Client: A histidine on the target sits where two of my minibinder's helices meet it. The target is a UBC core domain-containing protein from the PVC group.

Target sequence: MSDGNLIHPRRVLAEVELVSSHFGEVQFEDNWVLVWGFDLPDTFNRSISKLLIVLPNNYPESPPADLYLIKGLKKNGKTPEHYFEDKYGDSDIRKKGYAWYSIHFYSWNANALSMIRGDNLLVAINALYDALKFDEGER

Starting binder, 65 residues: MIRYTLESIEELKKSGNPRIRRFAEVASRLVEYEREESGQRDREGDDEIADILFRYFLRTERRLQ

Folding the sequences together gives this model.
């Protein structure tokens, strides 16, 4: 149970717990979090995607570094905006069946003493859902 | 306007819905975490934490349903 690269591992574990209370099965290892059953908006060709989140070493001081969804997603029959199967992010992750999703957290304000009173992984996941629903890749 | 409390979390642990039971079990642990990190030591603070956690749950449920 080593989180040696993360500066704030207890905080990350608590945020993973928060996410798991909403999505059920969530895996956390090293600096990544995998949500197995992330629901997609009803305009997508699938109802569920895996969601892989890569965290910076200083999370939550910095927002999530990268977000990935499964390959093969279509929104209203077309390639979703800000969704890249062939470029960006880590090529080893993309080879495992993931597409990189472009989202920016321009006003990330985490609270060091309370994960629920500031930005956290659940807020980031909800922002991704909104971006997918409304074609907003920059949050 | 309903305010959710620590007692509300305890009641939901008995729910017949497994998603709600899972939320309630995890929420109990998160109230303890928040109390320890913030240094608060009273029931009013616990109920505030519980209310925020319930609001997150309800908001997520509405967006995904």
């Amino acid at each position: 149970m080593s989180d040696g690269n993360l500066i704030h591992p207890r905080r990350v574990l608590a945020e993973v717990e928060l996410v798991s209370s909403h999505f059920g099965e969530v895996q956390f290892e090293d600096n990544w979090v995998l949500v197995w059953g992330f629901d997609l908006p009803d305009t997508f060709n699938r109802s569920i995607s895996k969601l892989l989140i890569v965290l910076p070493n200083n999370y939550p001081e910095s927002p999530p570094a990268d977000l990935y969804l499964i390959k093969g997603l279509k929104k209203n029959g077309k390639t979703p905006e800000h969704y890249f199967e062939d470029k960006y992010g880590d090529s080893d992750i993309r080879k495992k069946g993931y597409a990189w999703y472009s989202i920016h957290f321009y006003s990330w304000n985490a609270n060091a003493l309370s994960m629920i009173r500031g930005d956290n992984l659940l807020v980031a996941i909800n922002a991704l859902y909104d971006a997918l629903k409304f074609d907003e890749g920059e949050r | 306007m309903i305010r959710y409390t620590l007692e509300s979390i305890e009641e939901l642990k008995k729910s017949g819905n497994p998603r709600i039971r899972r939320f309630a079990e995890v929420a109990s642990r998160l109230v303890e975490y928040e109390r320890e990190e913030s240094g608060q030591r009273d029931r009013e603070g616990d109920d505030e934490i519980a209310d925020i956690l319930f609001r997150y749950f309800l908001r997520t449920e509405r967006r995904l349903q």

Consultant: That is target H22, contacted from binder helices 2 and 3. Every structure and binding effect we discuss is computed rather than measured. Each candidate is compared with the working design, the best one so far.

Client: What does Y33->F do in binder helix 2?

Consultant: It is predicted to bind more weakly. Either ring rests against target R10 and A14, so local contacts don't explain the drop. Elsewhere, hydrogen bonding to target H22 shifts from binder T60 to the backbone of binder Y56 and F57.

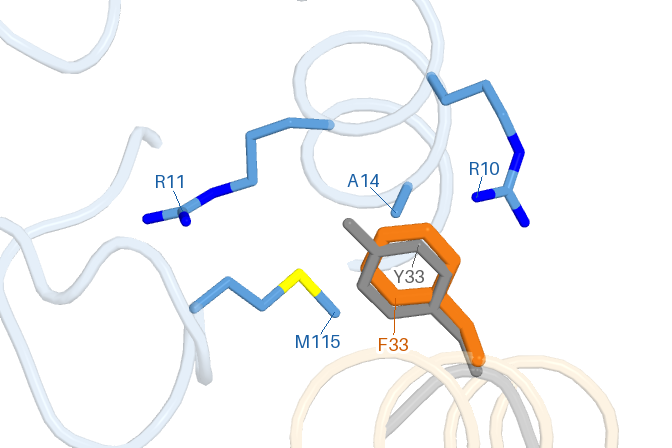
Y33->F, with the old side chain gray, the new one orange, and target R10, R11, A14 and M115 blue. In every panel, a dashed line is a polar contact in that particular model; only those that persist from model to model count as bonds in the text.

Client: And Y33->N?

Consultant: That scores far below the working design. The ring that lay against target R10 and A14 is gone, and the complex is too uncertain to describe new contacts. Tyrosine stays.

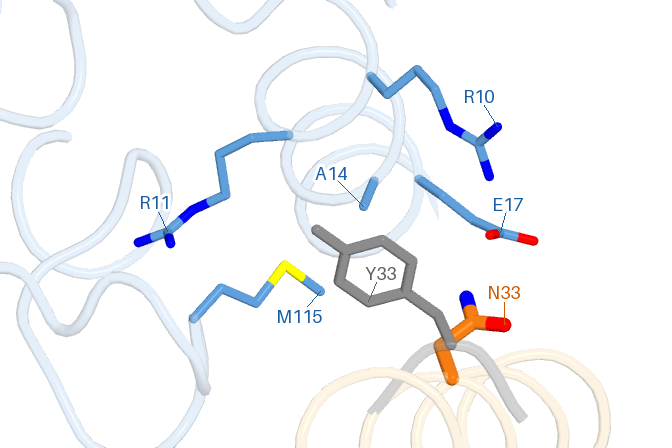
Y33->N near target R10, A14 and E17.

Client: What about Y56->Q, in helix 3?

Consultant: It is predicted to bind much more tightly and becomes the working design. Tyrosine contacts target I116, L122 and V123, and hydrogen-bonds to N120 and the I116 backbone. Glutamine keeps only L122, but binder Y33 now reaches target M115, and binder T60 reaches target F23. Removing the bulky ring may let both helices settle better.

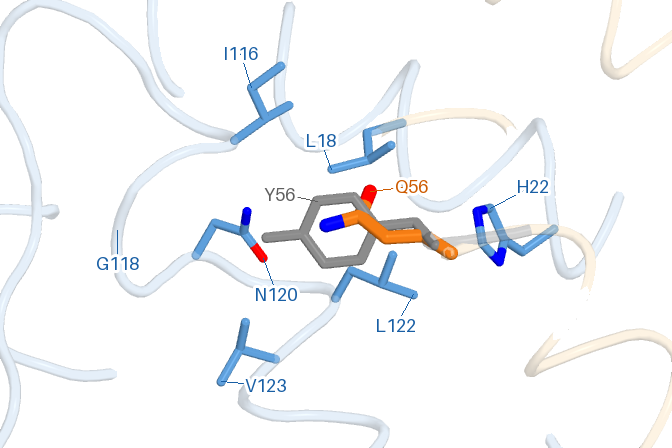
Y56->Q among target I116, N120, L122 and V123.

Client: How does R63->P fare, further along that helix?

Consultant: It underperforms badly in silico. Arginine lies against target F23 and Y129 and hydrogen-bonds to N126. Proline makes no lasting contact and may also distort the helix.

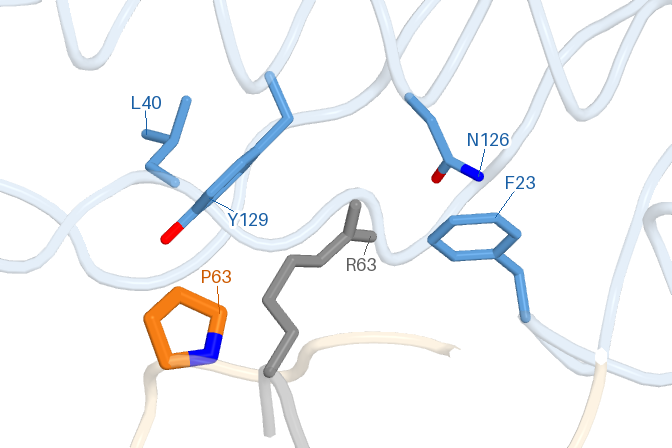
R63->P beside target F23, N126 and Y129.

Client: And R19->L, in helix 2?

Consultant: This mutation is expected to reduce affinity sharply. Arginine donates a hydrogen bond to the backbone of target H22. Leucine's side chain cannot, and it only grazes target S21.

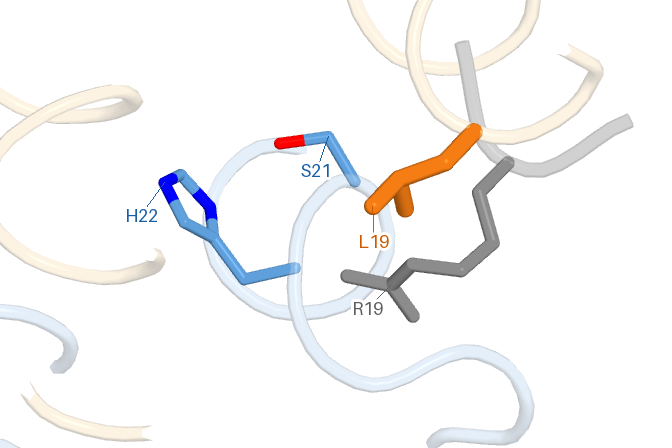
R19->L beside target S21 and H22.

Client: What happens with L64->K, near the binder's end?

Consultant: The prediction is about level, so leucine stays. Packing against target D39 becomes a salt bridge, whose benefit may be offset by the cost of drawing both charges out of water.

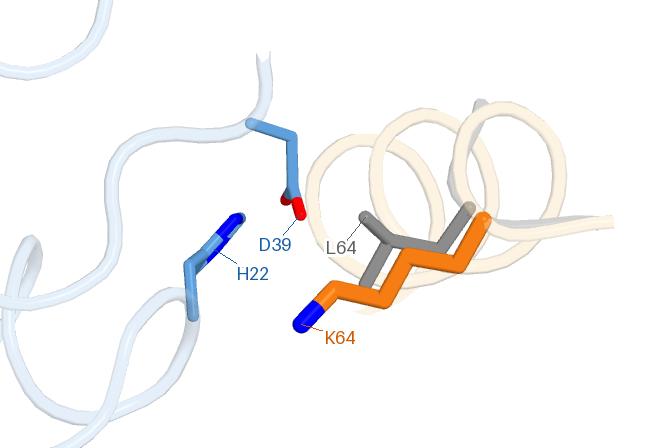
L64->K with target H22 and D39.

Client: What about Q56->E?

Consultant: It scores about the same, and glutamine is kept. Packing against target L122 gives way to glancing contacts with H22, L122 and N126. A similarly sized side chain seems acceptable even when charged.

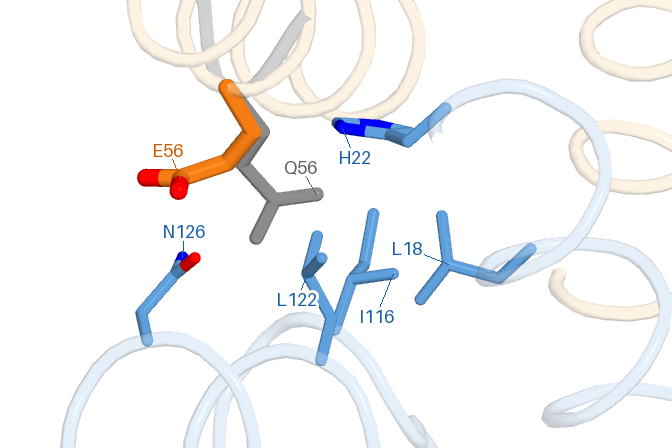
Q56->E near target H22, L122 and N126.

Client: How about Y33->Q?

Consultant: It comes out far behind in the prediction. Tyrosine covers target R10, A14 and M115, whereas glutamine just brushes A14. Binder E36 also loses its salt bridge to target R10, suggesting that the ring helps position that arginine.

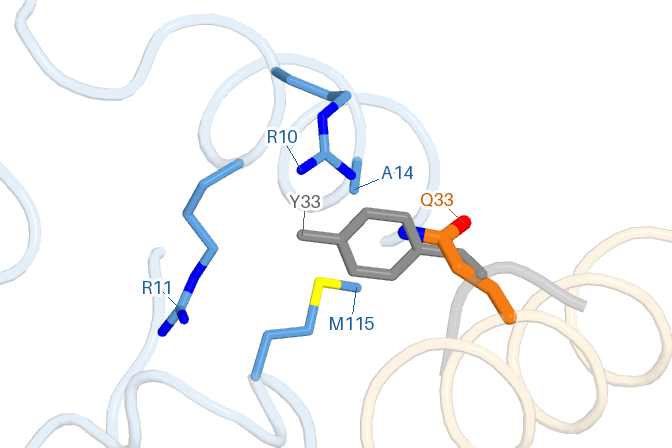
Y33->Q facing target R10, A14 and M115.

Client: And Q56->A?

Consultant: That candidate is predicted to bind much more weakly. Alanine scarcely reaches target L122 or H22, and binder E34 loses a hydrogen bond to the target I116 backbone. Glutamate is tolerated despite faint contacts, so filling this space may matter more than any particular contact.

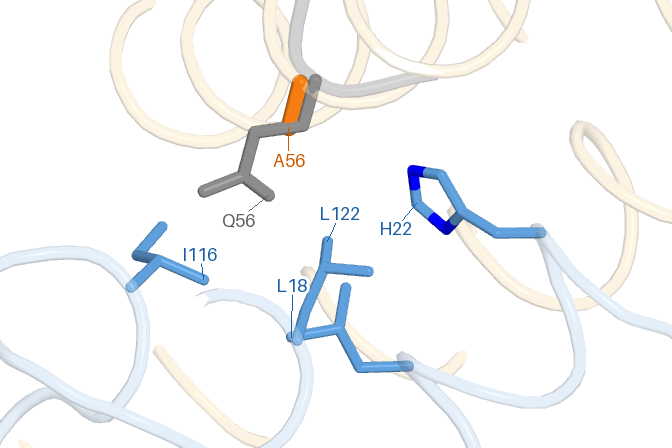
Q56->A near target H22, I116 and L122.

Client: What does R63->N do?

Consultant: It scores far below the working design. Asparagine loses the contacts with target F23 and N126 and only skims Y129. Although polar, it is probably too short to replace arginine.

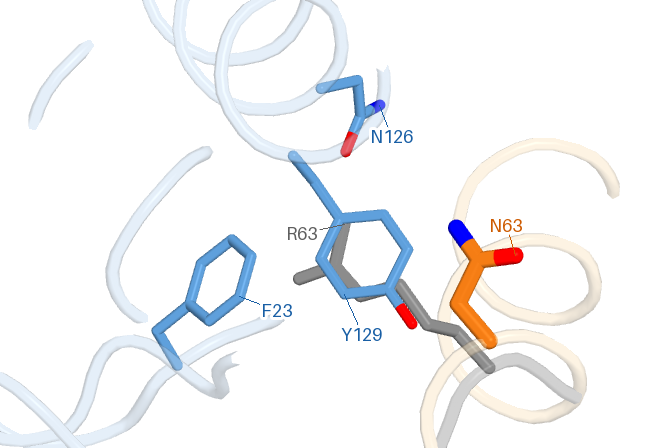
R63->N with target F23, N126 and Y129.

Client: And F57->L, in helix 3?

Consultant: It underperforms by a wide margin in silico. Leucine sits against target H22, where phenylalanine only brushes S21 and H22. However, binder Y33 loses target M115, binder E34 loses the target I116 backbone, and binder T60 loses target F23. The ring may help hold the helices in position.

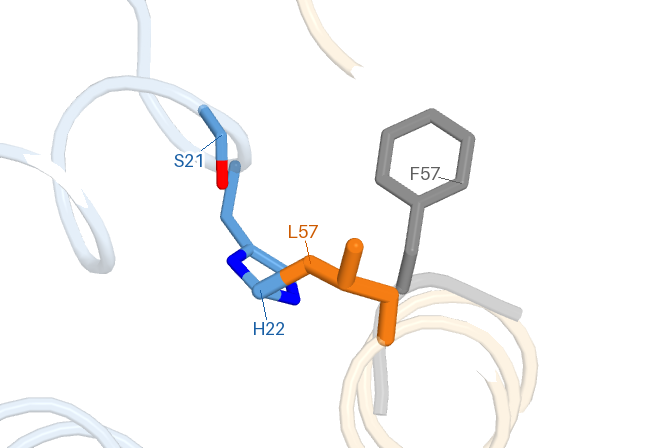
F57->L beside target S21 and H22.

Client: What about R22->Y, in helix 2?

Consultant: It is expected to enhance affinity and is carried forward. Arginine hydrogen-bonds to the backbone of target S20; tyrosine hydrogen-bonds to that serine and also lies across S20 and S21. Binder F23 gains packing with target S21, as does binder F57 with target H22. A broad ring plausibly suits this patch of small side chains.

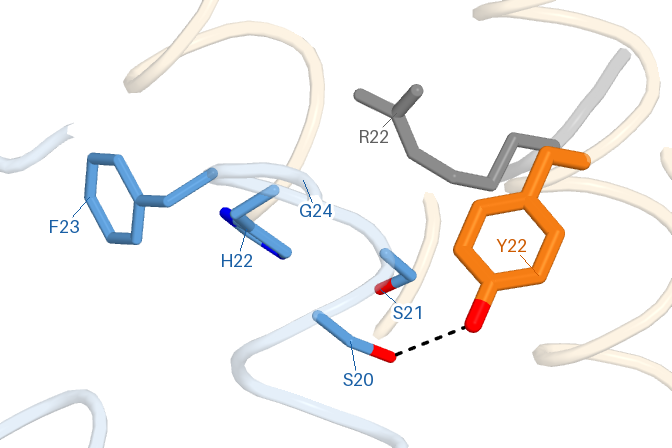
R22->Y alongside target S20, S21 and H22.

Client: How does Y33->F fare in this background?

Consultant: Predicted binding is essentially unchanged, so tyrosine stays. Here tyrosine contacts target A14, while phenylalanine also reaches R10 and M115, to no clear benefit. The same mutation scores below the starting design, so the hydroxyl's value seems to depend on the surrounding sequence.

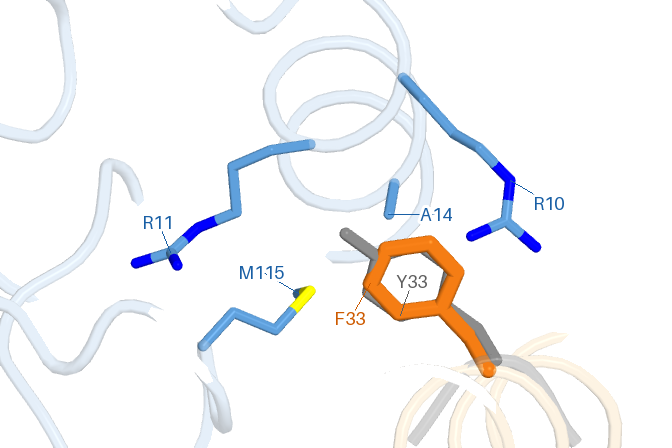
Y33->F with target R10, A14 and M115.

Client: What about L12->A in helix 1 together with I49->V in helix 3?

Consultant: The pair outperforms the working design in silico, and both are kept. Neither leucine nor alanine at position 12 makes lasting target contact, and valine rests on target I116 as isoleucine does. The contacts don't explain the gain, and neither mutation can be credited alone.

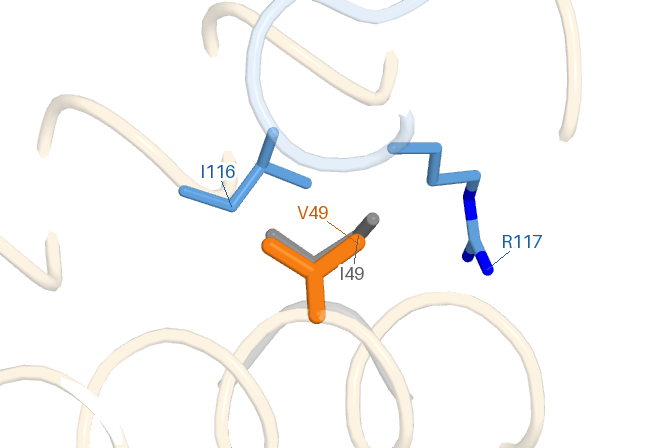
I49->V beside target I116 and R117.

Client: And R63->F?

Consultant: It is predicted to bind far more weakly. Arginine now forms a salt bridge with target D39, hydrogen-bonds to N126 and leans on Y129. Phenylalanine holds no stable contact, suggesting that bulk cannot replace a long, charged side chain.

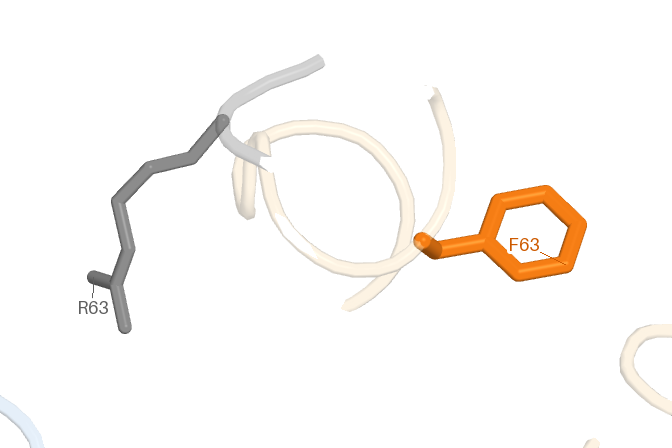
R63->F, with the old binder laid onto the new pose and no target residue close enough to draw.

Client: What do L30->Q and E36->D do together in helix 2?

Consultant: They come out behind in the prediction and are not kept. Glutamine retains target M115 but trades leucine's packing against A14 and L18 for a hydrogen bond to the A14 backbone. Aspartate preserves the salt bridge to target R10. Lost hydrophobic packing is a plausible cause, though the two effects cannot be separated.

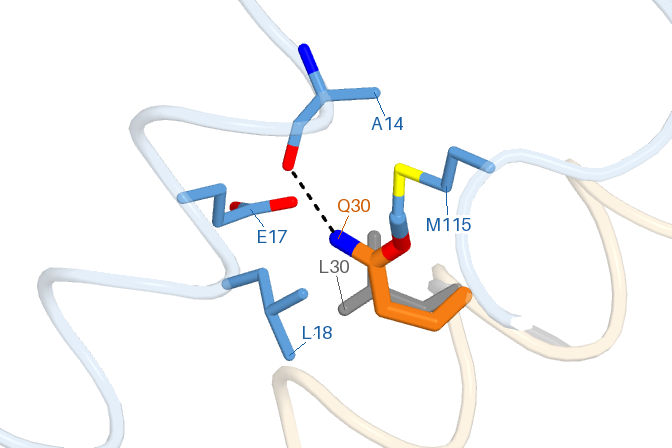
L30->Q among target A14, L18 and M115.

Client: Which design is best overall?

Consultant: The one carrying L12->A, R22->Y, I49->V and Y56->Q. It is predicted to bind much more tightly than the start, with a confidently modelled interface.

Final sequence: MIRYTLESIEEAKKSGNPRIRYFAEVASRLVEYEREESGQRDREGDDEVADILFRQFLRTERRLQ

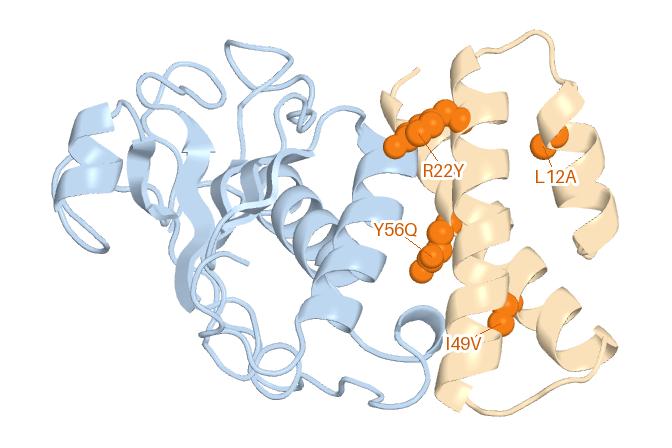
The final complex, with the target pale blue, the binder pale orange and side chains that differ from the start as orange spheres.

Client: So what does this target want from a binder?

Consultant: The predictions favor arginine at binder position 19, for the target H22 backbone, and at 63, for target D39, N126 and Y129. They favor aromatic rings at 22, over target S20 and S21; at 33, against target R10, A14 and M115; and at 57, beside target H22. Position 56, near target L122, does best with a medium-length polar side chain, glutamine or glutamate.

The modelled interface also places hydrophobic binder L30 against target L18 and M115, and binder V49 and I52 against target I116. Around them, binder E36 and E37 pair with target R10, binder R29 with target E17, and binder E48 with target R117, while binder E34 hydrogen-bonds to target S114 through I116. None of these positions is varied alone, so their individual importance is less certain.

The predictions disfavor replacing the arginines at 19 and 63, putting an amide at 33 or leucine at 57, and making 56 either tiny or bulky. They also caution against judging a mutation by its own contacts, since a local gain can accompany losses elsewhere in the interface.